How can a small protein hold a surface that mixes an exposed strand edge, hydrophobic patches and scattered charges? The edge offers backbone hydrogen bonds, the patches offer nonpolar contact, and each buried charge needs a partner to replace its water. That is the problem posed by this site on the protein-export protein SecB from Betaproteobacteria.

Target sequence: MSDQQAVFSIEKIYVRDFSVEVPHAPQIYLEREAPAISVQIQTTATDVSEGVFEVVVTVTVTAKKEEKVFFLVEAAQAGIFQIKNVPEQEMEPVLAVGCPNILFPYVRETISDAVNRAGFPPVILAPVNFEALYQQRATEQAAATNAAPTSLQ

Starting minibinder, 69 residues: GRRREYLYNLYPADAPGPDPDKPYFYSDAEYEAIYRAVGGSPEELARRADEDPIFRAAYFRMLRERRRQ

Co-folded model of the target and the binder:
Amino acid sequence: MSDQQAVFSIEKIYVRDFSVEVPHAPQIYLEREAPAISVQIQTTATDVSEGVFEVVVTVTVTAKKEEKVFFLVEAAQAGIFQIKNVPEQEMEPVLAVGCPNILFPYVRETISDAVNRAGFPPVILAPVNFEALYQQRATEQAAATNAAPTSLQ
Amino acid sequence: GRRREYLYNLYPADAPGPDPDKPYFYSDAEYEAIYRAVGGSPEELARRADEDPIFRAAYFRMLRERRRQ
């Protein structure tokens, strides 16, 4: 049983990976109709060393109409977190919810800026409830385990 | 190190669900499935990336990630 004090600290925040493409420039800028916007969010947490984790929130924004892509923007917002002397049952929520919540405002700004720099009206991501997303996924995984293993969709 | 992954797709609220024939994204897992299906062929992966900007985005992301490891 550990009697050591819990540690949570943010060691660094940085953009790990970033891409912008306008595949059909310049003709796409003559289009008069607005594209549909779709957003994918992926979070990862990777052990770097004992008690040190890299958490990455990757946001991909795809704008297309029918099959014509207006733009693609992806930003992987990372942070290095020191998390020590935290009970195991609390570790996954910290990594899957707490850390992503801290990183999300950074990636929201990066995405908005990138879309605007690509020549389109900025896309401002709505607030994301990572706790709700995490709980919904956990519930779906529990149901899948009772029937058969499946991957998250 | 140990890695945990969570993927969430946020499609337009009034659109139909995802159409697997017309994806907006290729996840790392979907990319890897295609990679295995073509036997890792550099020529086939490059061809798909050249023809499809959405696949191209995943292709370059996975190349960048591979170089970091």

The binder lays a strand along target residues 39 to 45, a loop near target K64, and its third helix across the neighbouring sheet. Each step makes replacements in the incumbent, the best design so far. All structures and binding effects are computed predictions, with no experimental measurements behind them.

## Step 1: Strand and helix

Do L10->I and E65->I strengthen, weaken or preserve predicted binding? They preserve it, and the incumbent stays.

I10 loses leucine's backbone hydrogen bond to target V39 and only grazes that strand, while I65 gives up a salt bridge to target R16. A new bridge from binder R64 to target E74 may compensate.

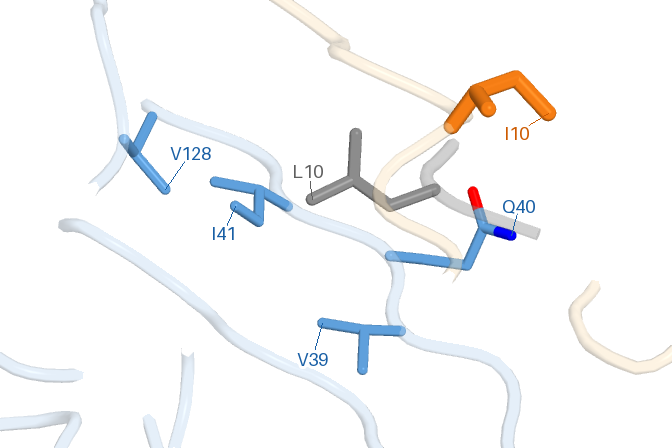
L10->I beside target V39, Q40 and I41, with the old side chain gray, the new one orange and target residues blue. These views use one predicted model apiece and draw its polar contacts as dashes; the description keeps to bonds found in a majority of the models.

## Step 2: A hydroxyl

Is the F25->Y variant predicted to bind worse than the incumbent? No, better, and it becomes the incumbent.

The ring still rests against target Q40 and T60 but leaves S38 and V39. Its hydroxyl has no evident partner, so the benefit may be indirect: binder N9 now hydrogen-bonds to target Q40.

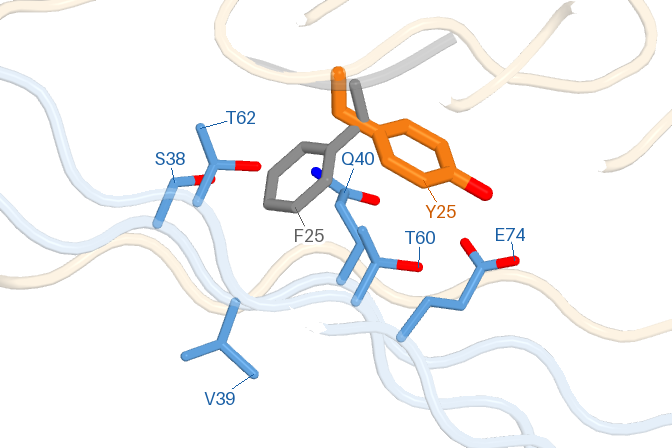
F25->Y near target S38, V39, Q40 and T60.

## Step 3: Two arginines

True or false: with R2->K and R56->A, predicted binding falls below the incumbent's? True, far below.

Previously, binder R2 pairs its backbone with target D47, and binder R56 forms a salt bridge with target E21. The variant cannot be placed reliably. Lysine keeps its charge whereas alanine has none, making position 56 the likelier cause.

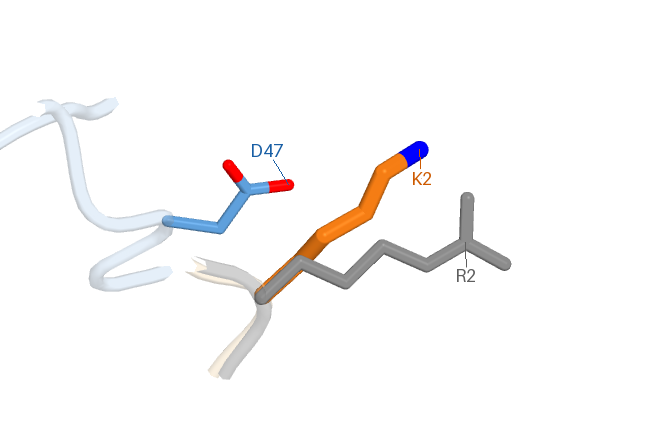
R2->K beside target D47.

## Step 4: Proline in the loop

What is your estimate for K22->P: stronger, weaker or unchanged binding? Weaker, by this prediction.

In the incumbent, K22 makes a backbone hydrogen bond to target K64 and a salt bridge with E67. Proline removes the charge and restricts the backbone. Either could matter, but the variant's position is too uncertain to tell.

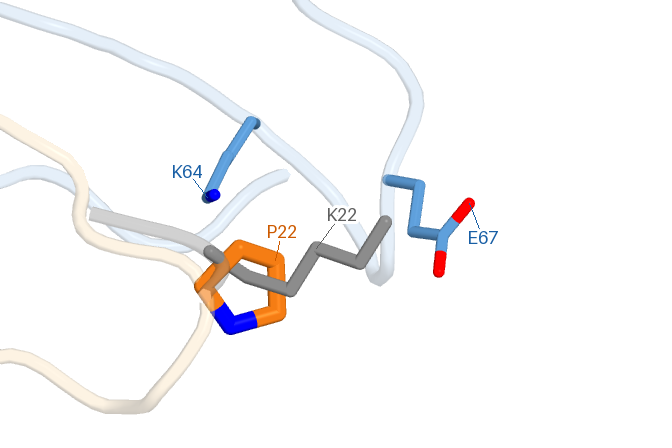
K22->P near target K64 and E67.

## Step 5: A shorter acid

Is E5->D expected to bind worse than the incumbent? No, they are comparable, and E5 stays.

Aspartate keeps contact with target T44 and R137 but no longer hydrogen-bonds to Q42, suggesting that this bond contributes little.

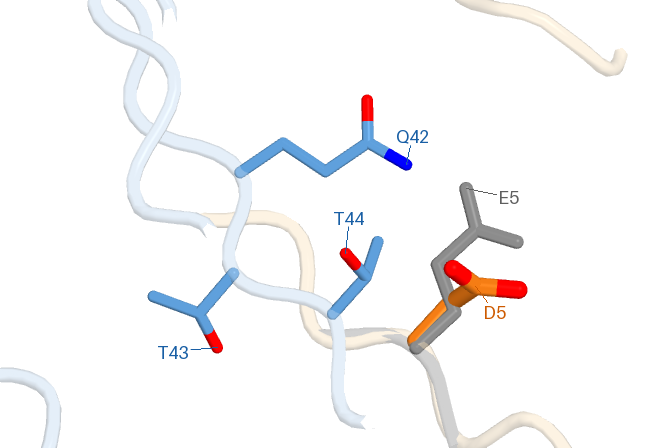
E5->D beside target Q42, T43 and T44.

## Step 6: Two phenylalanines

True or false: R4->F with L10->F lowers predicted binding? False; it is far better, and both are carried forward.

F4 trades arginine's salt bridge with target D47 for broader packing, adding T43, T44, E92 and A96 to A45 and L95. F10 keeps target V39 and I41 and also reaches L133, N146 and P149. Both retain their backbone pairing. Burying more nonpolar surface probably explains the gain, though neither ring can be credited alone.

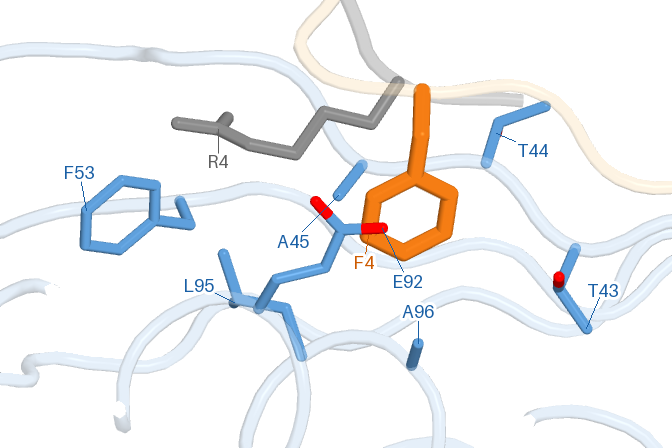
R4->F among target A45, E92, L95 and A96.

## Step 7: An acid and a base

Do E5->I and R64->A strengthen, weaken or preserve binding? They weaken it greatly, by this prediction.

No dependable bound arrangement emerges. Isoleucine cannot make E5's hydrogen bond to target Q42, nor alanine R64's salt bridges to target D17 and E74. Since step 5 loses the former harmlessly, suspicion leans toward position 64.

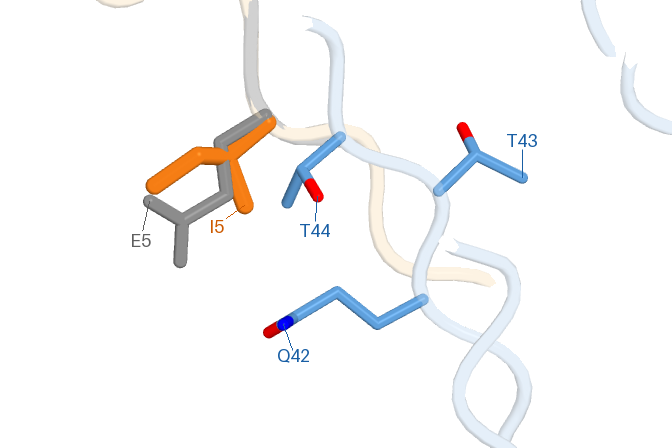
E5->I beside target Q42, T43 and T44.

## Step 8: Loop and second helix

Is the variant with Y24->D and E43->A a worse binder in the model? No, it is comparable, so the incumbent stays.

D24 replaces the ring's packing against target K64 with a salt bridge and adds a hydrogen bond to S38, plausibly an even trade. Binder position 43 has no lasting target contact before or after.

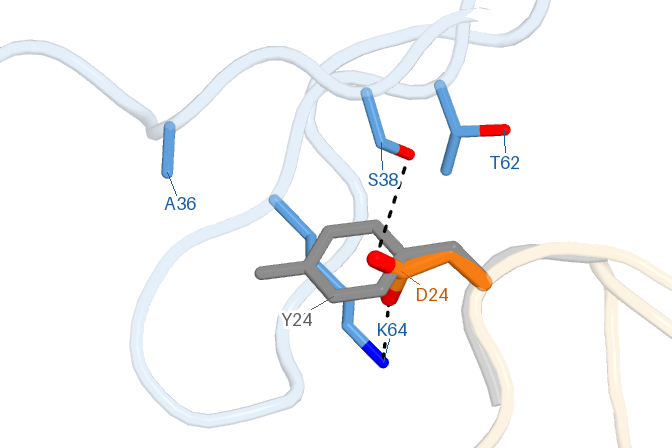
Y24->D near target S38, T62 and K64.

## Step 9: Position 56

True or false: with R56->L, the design is expected to bind less well? True, much less well.

Leucine cannot replace the salt bridge to target E21, and the binder's placement becomes uncertain. This single replacement supports the reading of step 3: position 56 seems to need its long, positive side chain.

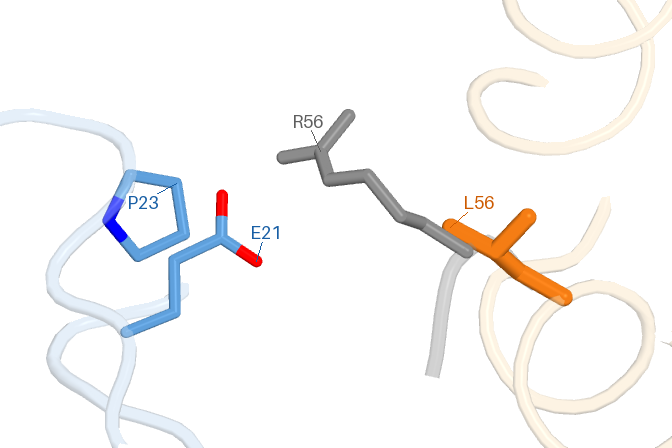
R56->L, laid onto the earlier design's pose, near target E21 and P23.

## Step 10: Positions 25 and 53

Would you expect Y25->F with P53->L to strengthen, weaken or preserve binding? The prediction is a sharp weakening.

In the incumbent, Y25 touches target Q40 and T60, and binder P53 touches target P23 and V69. Reversing step 2 probably costs something, and leucine may fit poorly, but without a trustworthy structure the contacts cannot say.

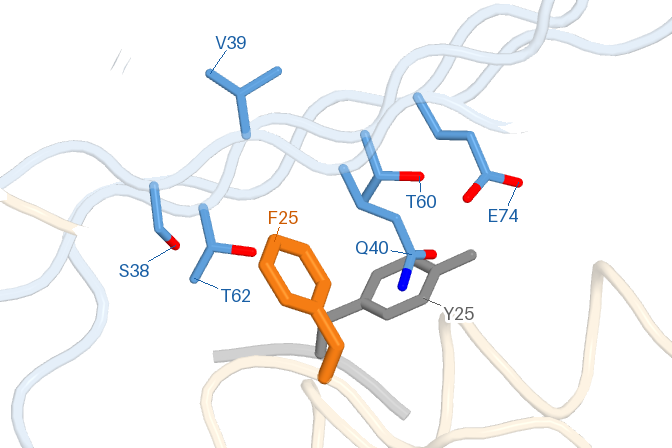
Y25->F near target S38, V39, Q40 and T60.

## Step 11: A charge and a ring

Is the variant with R3->E and Y24->F predicted to bind worse? Yes, worse.

Binder R3 forms a salt bridge with target D47, whereas E3 puts a negative charge beside that acid. F24 keeps tyrosine's contacts and adds target A36, so repulsion at position 3 is the likelier explanation.

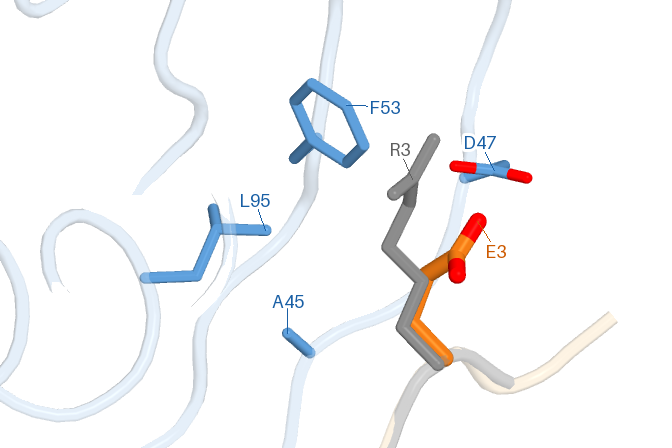
R3->E near target A45, D47 and F53.

## Step 12: Two positive charges

True or false: F4->R with Y11->K reduces modelled binding? True, by a wide margin.

R4 regains its salt bridge to target D47 but retains only L95 from the ring's broad packing. K11 loses a backbone hydrogen bond to target N146. This fits a preference for a ring at position 4, although K11 may share the blame.

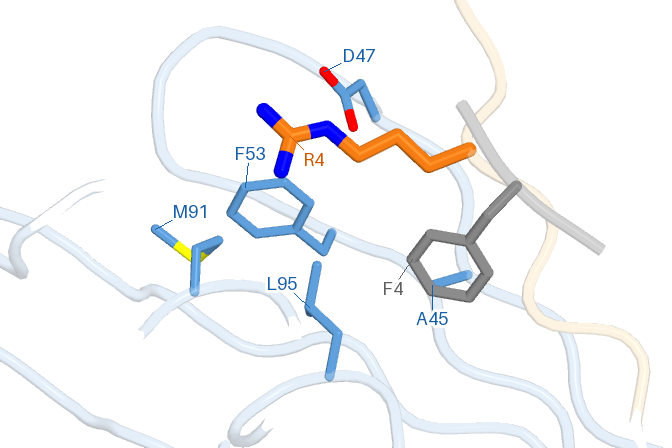
F4->R near target A45, D47 and L95, with the old binder laid onto the new pose.

## Step 13: Aspartate at 24

Does Y24->D alone strengthen, weaken or preserve binding? It preserves it, by this computation, and Y24 stays.

Aspartate again exchanges aromatic packing for a hydrogen bond to target S38 and a salt bridge to K64. The tie in step 8 therefore seems not to depend on E43->A.

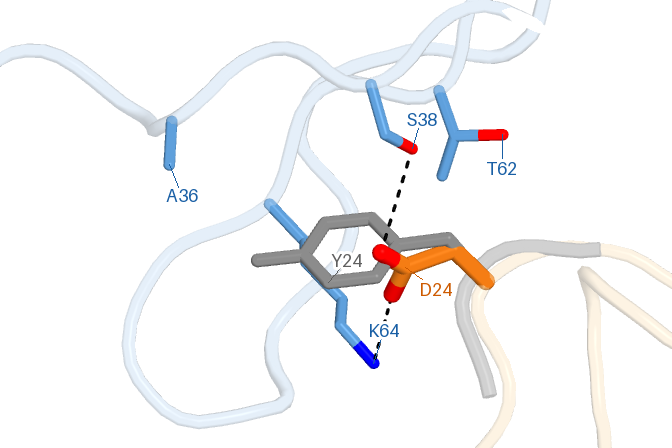
Y24->D beside target A36, S38, T62 and K64.

## Step 14: Positions 3 and 11

Is the variant with R3->H and Y11->F expected to bind worse than the incumbent? Yes, it is.

H3 shifts to target T44 and T46, losing arginine's salt bridge to D47 and backbone pairing with A45. F11 loses the backbone bond to target N146 and merely brushes I37, S38 and Q40. Either change could account for the decline.

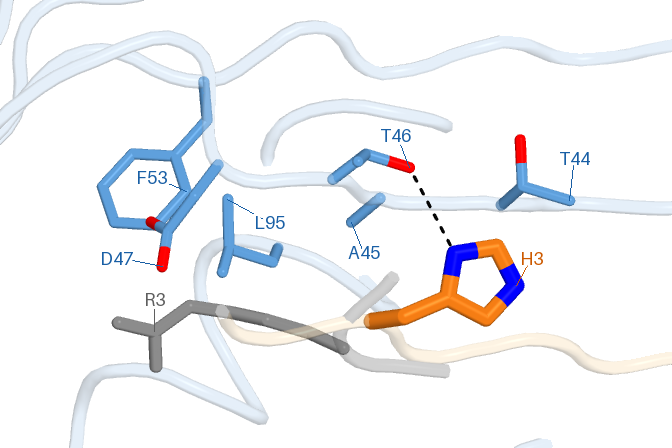
R3->H near target T44, A45, T46 and D47.

## Step 15: Tryptophan and valine

True or false: with F4->W and P53->V, predicted binding drops? False; it improves, giving a new incumbent.

W4 keeps target A45, E92 and L95 and reaches F53, while leaving T43, T44 and A96. Binder V53 keeps proline's contacts with target P23 and V69 and adds E21 and L72. Either may improve the nonpolar fit; their shares remain unknown.

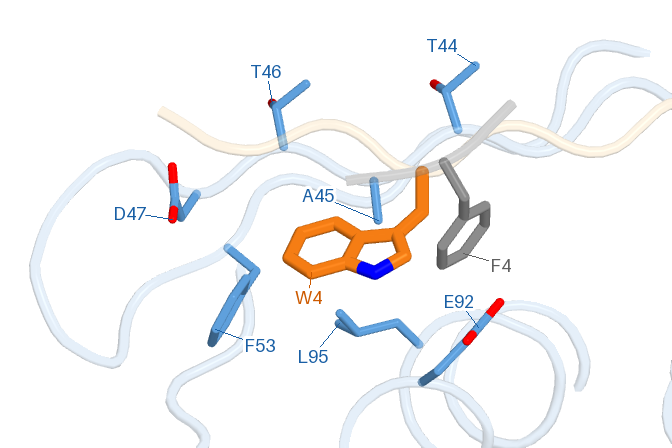
F4->W among target A45, F53, E92 and L95.

## Step 16: Phenylalanine at 24

What is your estimate for Y24->F: stronger, weaker or unchanged binding? About unchanged, by this prediction, so Y24 remains.

The ring still lies against target S38, T62 and K64 and adds A36. The hydroxyl appears dispensable, which further implicates R3->E in step 11.

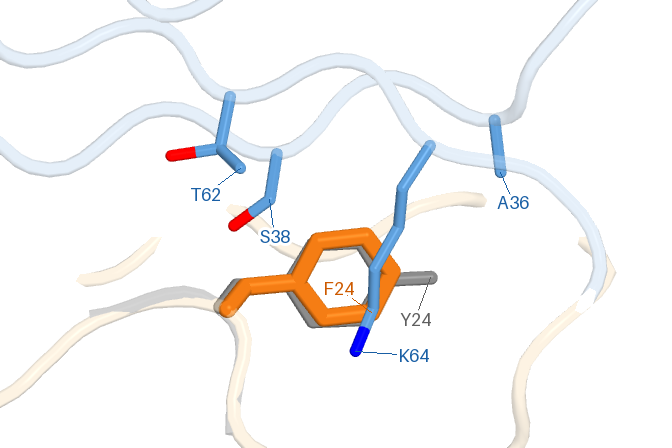
Y24->F beside target A36, S38, T62 and K64.

## Step 17: Positions 10 and 68

Is the variant with F10->L and R68->E computed to bind worse? Yes, far worse.

L10 keeps target V39 and I41 but loses L133. E68 forms a salt bridge with target R16, giving up arginine's bridge to D17 and hydrogen bond to the R16 backbone. Both the smaller hydrophobe and the reversed charge may contribute.

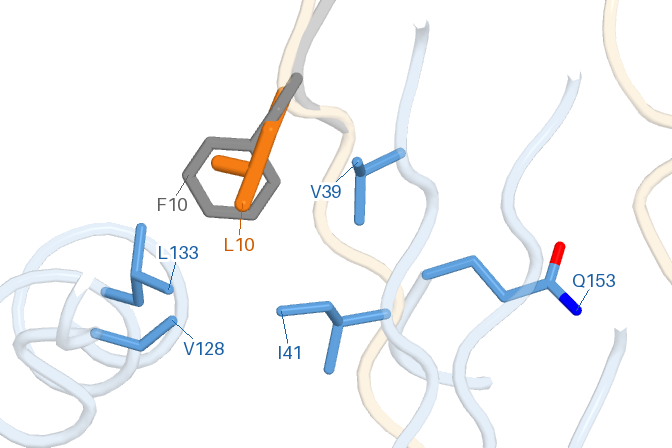
F10->L near target V39, I41 and L133.

## Step 18: Position 64

True or false: R64->H leaves predicted binding weaker than the incumbent's? True, far weaker.

Binder R64 bridges target D17 and E74. Histidine is shorter and mostly neutral, so it probably cannot engage both acids, and the model finds no reliable placement for the variant.

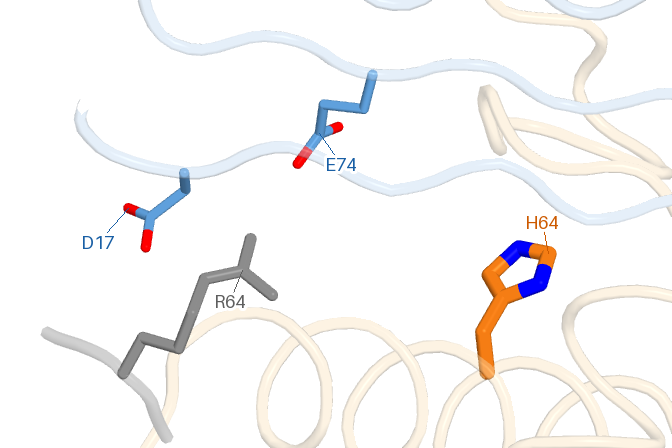
R64->H, laid onto the earlier design's pose, near target D17 and E74.

## What the target wants

The best design comes from step 15. It carries R4->W, L10->F, F25->Y and P53->V, and is predicted to bind far better than the start.

Final sequence: GRRWEYLYNFYPADAPGPDPDKPYYYSDAEYEAIYRAVGGSPEELARRADEDVIFRAAYFRMLRERRRQ

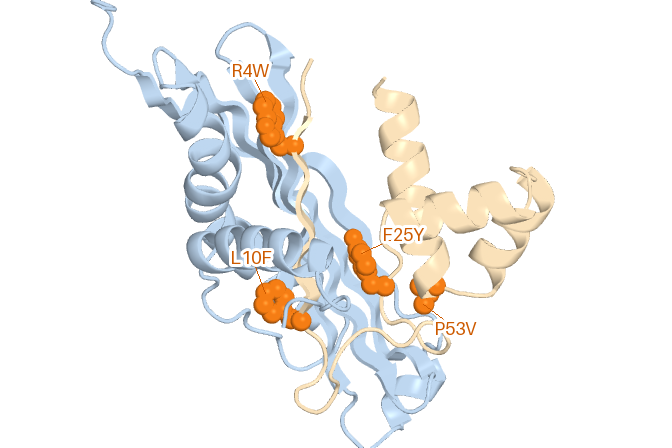
The final complex, with the target pale blue, the binder pale orange and side chains that differ from the start as orange spheres.

The predictions favor a binder strand paired with target V39, I41, T43 and A45, carrying aromatic side chains at position 4, toward target F53 and L95, and position 10, toward target L133. They also favor tyrosine at binder position 25 and accommodate valine at 53. The evidence for positions 4, 10 and 53 comes only from paired replacements.

On the binder's third helix, they favor arginines at 56 and 64, facing target E21 and the D17/E74 pair respectively. Less directly, they support keeping binder R3 and R68. Binder position 24 tolerates tyrosine, phenylalanine or aspartate, and position 5 takes either acid. The predictions argue against proline at 22, removing the strand's rings at 4 and 10, and neutralizing or reversing the positive charges that face the target's acids.